The target is a cytochrome b5 heme-binding domain-containing protein from the fungus Smittium, and the sequence used may be just one domain of it. The binder is a nanobody, numbered sequentially along its chain, as is the target. All structures and binding effects here are predicted by computation, with no experimental measurements behind them.

Target sequence: MPVASNKESGNRRLPRFARLKPGHSHLDWIKLTTSNVDLRGVDSIRPYSLEEVSKHNKRSDCWMIINNRIYNVTPYLPFHPGGKGELMRAAGKDGTQLFMEYHSWVNPHSMLKACLVGFLS

Starting nanobody: EVQLVESGGGLVRAGGSLRLSCAASLRSPYFRIELMGWFRQDPGKEREFVAAIEWSDGRTSYPDSVKGRFTISKDNARNAVYLQMNNLKPEDTAVYYCAVWSIDTVRDMVFFYWGQGTQVTVSS

A model of the two together, with the target as the first chain:
């Protein structure tokens, strides 16, 4: 996997992670999701069409489909280990593969359940 | 897989009421209902969301077009949902479809299933 060890020039290191601002560690995310703060931005869960989801494709209003569940990932963007821009590549779309590239060891729903807005119809 | 059986459609005069019923049969112990709801569709038009109810806590959702007139409810023991439609209008005429979103707990994915639909006709 990560390679070999010892050459700096031209040598690939572990996958690059964004430098996150203080207060945006994974532990900080867990603390936020277990608080009573509304991270969904919707009153209740409902179905949405792919077209409806696709309209939420901005850094200020970003939804993402992961394993057929729809999440408001807007509050998660500052916490994403690959940086906001990387996650935005799947804004308003199915981002299952992209999300799992950075979170292969974790169940996406357990991380994002507090942000769930609905399901694809 | 999930099977859905709808009933309760029919012909009613404007201002009247109808109650639709839908029961879900789960074929696998690994499937769990997350959300049930109703859509409707006129011939030649797109399918329109009508109502949904979260299976665990009973929260409901409605578009403005039916809010205040339609009420969705559930019976967890029967895996069933009901749609009480009051003050019906000719524009509510459509085929009404029951829908279920179930999670496959092995694959951690949500799957979507439709019923065959029941006709509601509202005459003026």
């Amino acid at each position: 996997m990560p390679v070999a060890s010892n050459k700096e020039s031209g040598n690939r290191r572990l996958p690059r992670f964004a430098r996150l601002k203080p207060g945006h560690s994974h532990l900080d995310w867990i603390k936020l999701t277990t608080s009573n703060v509304d991270l969904r931005g919707v009153d209740s869960i409902r179905p949405y069409s792919l077209e409806e989801v696709s309209k939420h494709n901005k850094r200020s209003d970003c939804w993402m489909i992961i394993n057929n569940r729809i999440y408001n990932v807007t509050p998660y963007l500052p916490f994403h280990p690959g940086g906001k821009g990387e996650l935005m590549r799947a804004a308003g779309k199915d981002g299952t593969q992209l999300f799992m590239e950075y979170h292969s060891w974790v169940n996406p729903h357990s991380m994002l359940k507090a942000c769930l807005v609905g399901f694809l119809s | 897989e999930v099977q859905l059986v709808e009933s309760g459609g029919g012909l009613v005069r404007a201002g009247g009421s109808l109650r639709l019923s839908c029961a879900a049969s789960l074929r696998s112990p690994y499937f769990r209902i997350e959300l049930m709801g109703w859509f409707r569709q006129d011939p030649g038009k797109e399918r329109e969301f009508v109502a949904a109810i979260e299976w665990s806590d009973g929260r409901t959702s409605y578009p403005d077009s039916v809010k205040g007139r339609f009420t969705i409810s559930k019976d967890n023991a029967r895996n069933a949902v009901y749609l009480q439609m009051n003050n019906l209008k000719p524009e509510d005429t459509a085929v009404y479809y029951c829908a279920v979103w179930s999670i496959d707990t092995v694959r951690d994915m949500v799957f979507f299933y439709w019923g065959q639909g029941t006709q509601v006709t509202v005459s003026s």

The site combines the target's strand residues R46, P47, R69, F119 and L120 with loop residues D43, S44, I45, N67, N68, N107 and S121. The nanobody's CDR2 lies along D43 to R46, CDR1 reaches I45, R46 and F119, and framework residues F39 and F49 rest against P47. CDR3 covers N67 to R69, N107 and the end of the target chain. Every replacement is in the nanobody, and each trial is compared with the current lead, initially the starting design.

Trial 1, V110R in CDR3, is predicted to be very harmful. The valine sits against the target's R69 and F119, with its backbone hydrogen-bonded to N68. The variant has no reliable placement on the target, plausibly because a long, positive side chain is crowded and repelled beside R69.

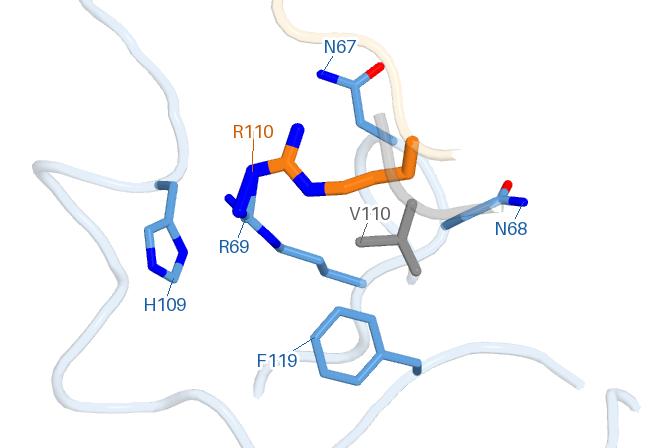
V110R near the target's N68, R69 and F119, with the old side chain gray, the new one orange and target residues blue. Only one of the repeated predictions is pictured each time, with dashes for its possible hydrogen bonds; the text follows the consensus of the predictions, so the two can differ.

Trial 2, V110I, is predicted to be harmless, though no improvement. Isoleucine keeps the contacts with R69 and F119, suggesting room for a slightly larger branched hydrophobe. The bond to N68 and binder M109's contact with N67 disappear, while binder E54 gains contact with S44. The current lead keeps valine.

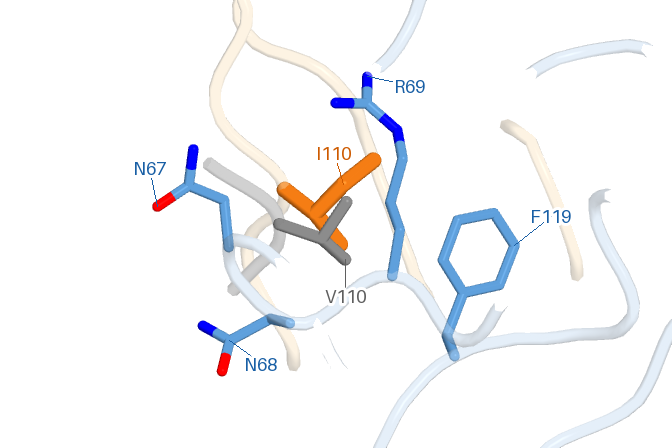
V110I beside the target's N67, N68, R69 and F119.

Trial 3, E54R/I103V, underperforms badly in silico. E54 in CDR2 touches the target's I45 and hydrogen-bonds to its backbone, whereas I103 in CDR3 only grazes R69. No dependable complex emerges. Reversing the charge near the target's R40 is a reasonable suspect, but neither replacement is tested alone.

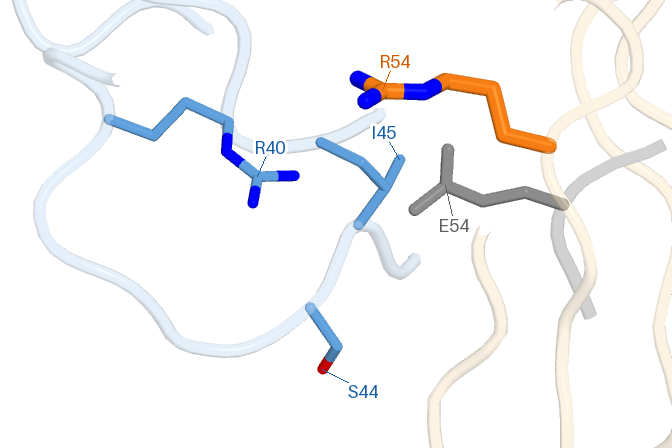
E54R with the target's R40, S44 and I45.

Trial 4, L35A/E54P, is predicted to be harmful. L35 in CDR1 spans the target's I45, R46 and F119, a surface alanine is probably too short to cover. Proline cannot reproduce E54's hydrogen bond and also constrains the backbone. The binding arrangement becomes uncertain, and either change could be responsible.

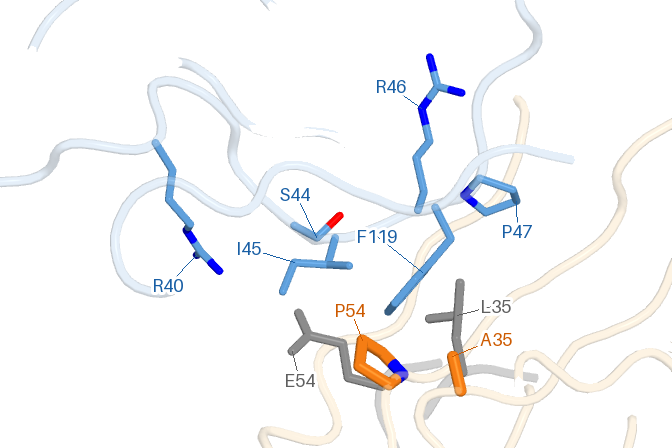
L35A/E54P with the target's I45, R46 and F119.

Trial 5, R59K/S61W/W101T/D108Y, underperforms in silico. In CDR2, R59 bonds to the backbone of the target's D43, and S61 touches R46. In CDR3, W101 lies against P47, F119 and S121 and bonds to the L120 backbone, while D108 forms a salt bridge with R69 and a hydrogen bond with N107. Losing the broad indole or the acid could be costly, but the variant does not settle on the target and the effects cannot be separated.

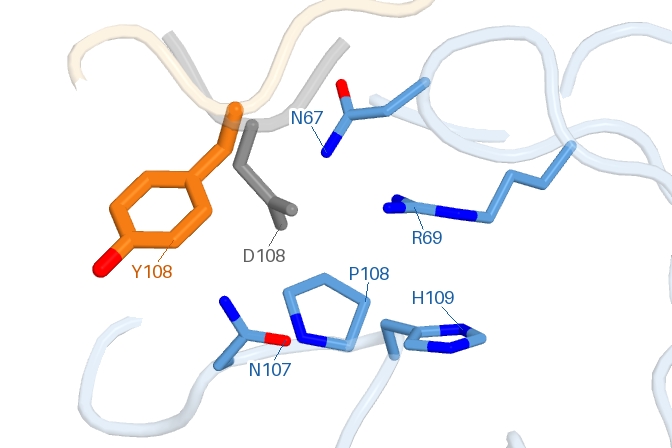
D108Y, overlaid on the current lead's pose, near the target's R69 and N107.

For trial 6, E34Y/V110I, the predicted effect is very harmful. Binder E34 in CDR1 and V110 both touch the target's F119, and no trustworthy pose survives their replacement. Since V110I alone is tolerated, suspicion falls on the bulky tyrosine, or on two enlarged side chains competing for space.

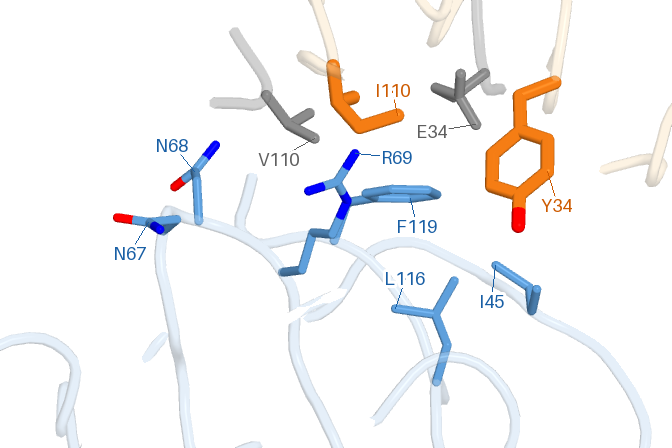
E34Y/V110I around the target's R69 and F119.

Trial 7, M109Y/V110S, underperforms in silico. A rigid ring replaces the flexible methionine against the target's N67, and a small polar group replaces the valine against R69 and F119. Weaker hydrophobic packing is a possible cause, although the model offers no clear complex to check.

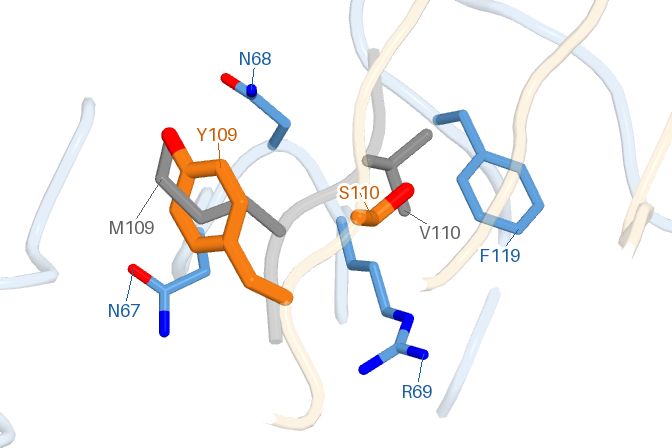
M109Y/V110S near the target's N67, R69 and F119.

Trial 8, S61N, is predicted to be helpful. Serine only touches the target's R46. Asparagine keeps that contact and adds hydrogen bonds to both the backbone and side chain of S44. Its longer amide, able to donate and accept, seems well matched to this polar loop. The variant becomes the current lead.

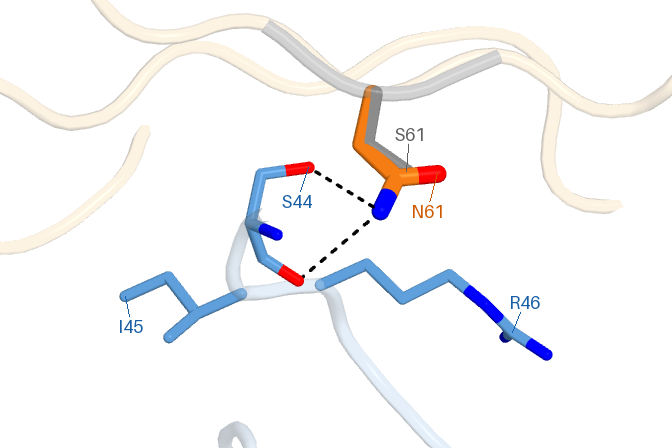
S61N beside the target's S44, I45 and R46.

Trial 9, E34L, is predicted to be harmless, with no gain. Leucine touches the target's F119 as glutamate does, though binder M109 loses contact with N67. In this design, position 34 apparently does not need its charge. The current lead retains E34.

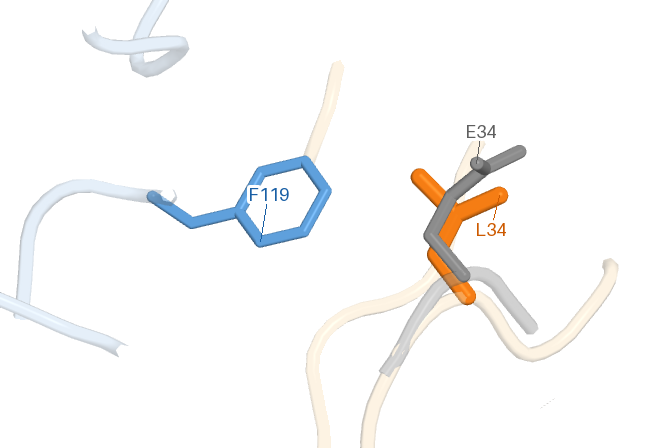
E34L next to the target's F119.

Trial 10, M109E/F112R, outperforms the current lead by a wide margin in silico. In CDR3, phenylalanine merely rests against the target's S121, while arginine also hydrogen-bonds to its backbone. S121 ends the modelled chain, so its terminal carboxylate may favor a positive partner. E109 gives up methionine's contact with N67 and finds no stable substitute, and binder A52 now meets R46. The contacts point toward R112, but it is not tested separately. Both replacements are carried forward.

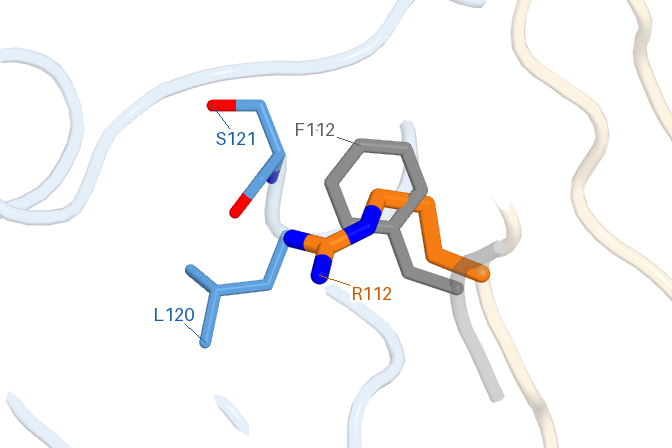
F112R with the target's L120 and S121.

Trial 11, D108E/V110F, underperforms severely in silico. The longer acid keeps the hydrogen bond to the target's N107 but loses the salt bridge to R69, which pairs with binder E34 instead. Phenylalanine adds N68 to valine's contacts with R69 and F119. These contacts do not readily explain so large a drop, though the larger side chains may strain CDR3.

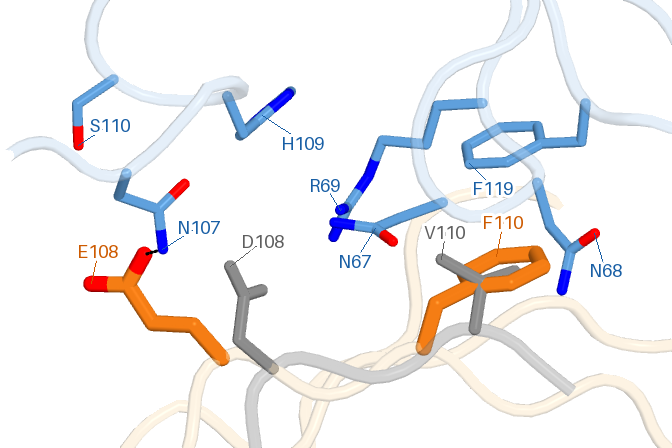
D108E/V110F among the target's N68, R69, N107 and F119.

Trial 12, D108L, is predicted to be harmful. Aspartate's salt bridge to the target's R69 and hydrogen bond to N107 both vanish, and leucine only brushes those residues. In this design, nothing appears to make up for the lost polar interactions.

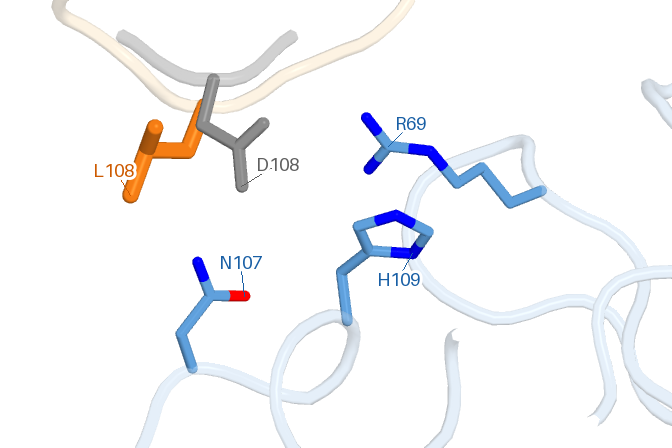
D108L near the target's R69 and N107.

Trial 13, E34Q/L35S/E54Q/D108H, underperforms heavily in silico. It removes the acids facing the target's F119, I45 and R69, and puts a small polar residue where L35 covers I45, R46 and F119. The nanobody no longer docks convincingly. Lost packing and lost charge complementarity could both contribute.

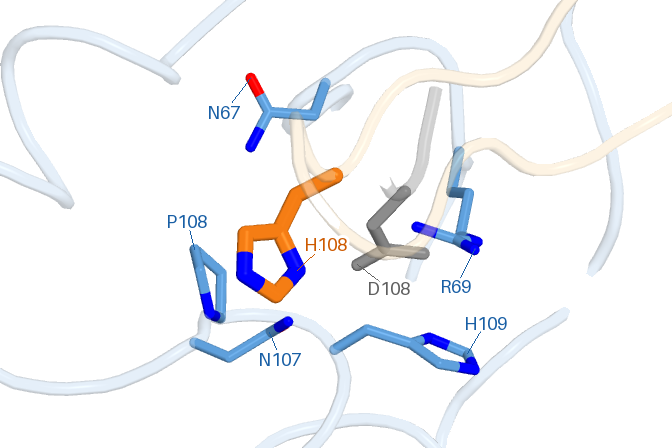
D108H, overlaid on the current lead's pose, near the target's R69 and N107.

Trial 14, E54D/I103N/V106L/D108L, outperforms the current lead in silico. D54 still touches the target's I45 but lacks glutamate's hydrogen bond. In CDR3, N103 skims R69 as isoleucine does, and position 106 has no lasting target contact before or after. L108 gives up aspartate's side-chain bonds, but now rests against N107 and hydrogen-bonds to R69 through its backbone. Elsewhere, binder E34 forms a salt bridge with R69, L35 reaches P47, and E109 meets N67.

Because D108L alone underperforms, the accompanying replacements probably let the loop settle differently. The E34 salt bridge is unlikely to be the whole explanation, since it also appears in trial 11. The whole set enters the current lead.

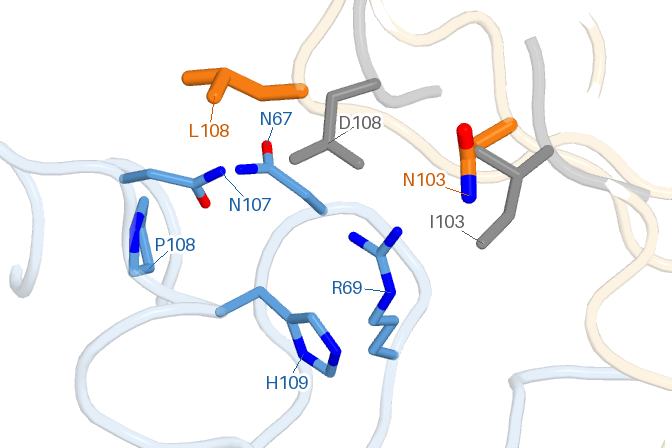
I103N/D108L near the target's N67, R69 and N107.

Trial 15, L35Y/W101M/E109N/R112Y, is predicted to be very harmful. L35 and W101 share the target's P47 and F119, E109 touches N67, and R112 bonds to S121. Tyrosine may crowd position 35, methionine lacks the indole that bonds to L120, and Y112 has no positive charge. With no credible pose, the loss cannot be assigned to any one of them.

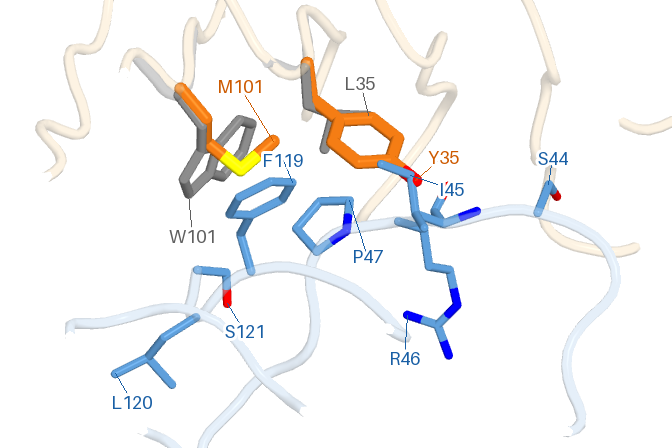
L35Y/W101M, overlaid on the current lead's pose, with the target's I45, P47, F119 and L120.

Trial 16, N61S, underperforms in silico. The restored serine still touches the target's R46 but loses the hydrogen bonds to S44. This mirrors trial 8 and supports the inference that the amide's reach matters. N61 stays.

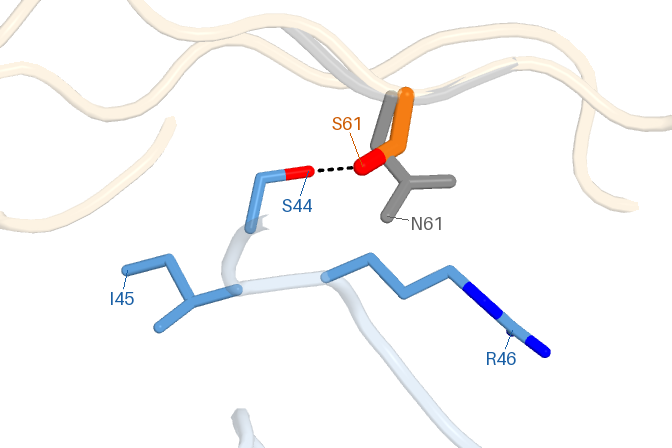
N61S beside the target's S44, I45 and R46.

In trial 17, D54M/W101I/L108Q/E109L is predicted to be very harmful. It removes the acids beside the target's I45 and N67, puts an amide in place of the leucine against N107, and trades the tryptophan over P47 and F119 for a smaller side chain that cannot bond to L120. The complex is too uncertain to show which matters most.

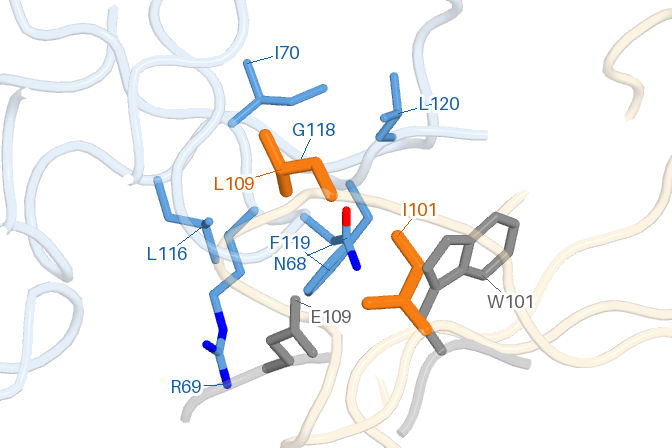
W101I/E109L, overlaid on the current lead's pose, near the target's N68, R69, F119 and L120.

The best design overall comes from trial 14 and carries E54D/S61N/I103N/V106L/D108L/M109E/F112R. It far outperforms the starting nanobody in silico, and its interface is modelled with confidence.

Final nanobody: EVQLVESGGGLVRAGGSLRLSCAASLRSPYFRIELMGWFRQDPGKEREFVAAIDWSDGRTNYPDSVKGRFTISKDNARNAVYLQMNNLKPEDTAVYYCAVWSNDTLRLEVFRYWGQGTQVTVSS

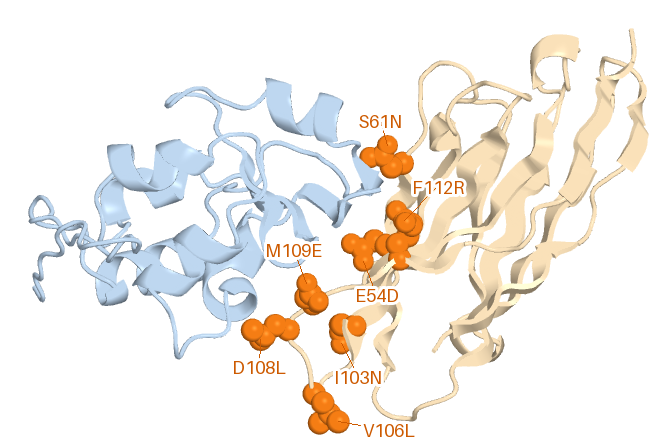
The final complex, with the target pale blue, the binder pale orange and side chains that differ from the start as orange spheres.

The predictions favor a hydrophobic core over the target's I45, R46, P47 and F119, supplied by binder L35, F39, F49 and W101. Every variant replacing L35 or W101 underperforms, although each also carries other changes. Against R69 and F119, position 110 does best with valine or isoleucine.

Around that core, the predictions favor well-placed polar partners. Asparagine at binder position 61, facing the target's S44, has the clearest support, and R59 and the T60 backbone bond to the same loop. Arginine at 112 appears to suit S121, though that may depend on the target chain really ending there. The target's R69 has an acidic partner in every lead, either D108 or E34, and position 54 keeps an acid beside I45.

The predictions argue against arginine at 110 and against removing D108 on its own. Less directly, they discourage aromatic bulk at 34 or 110, changing the size of L35, and shrinking W101.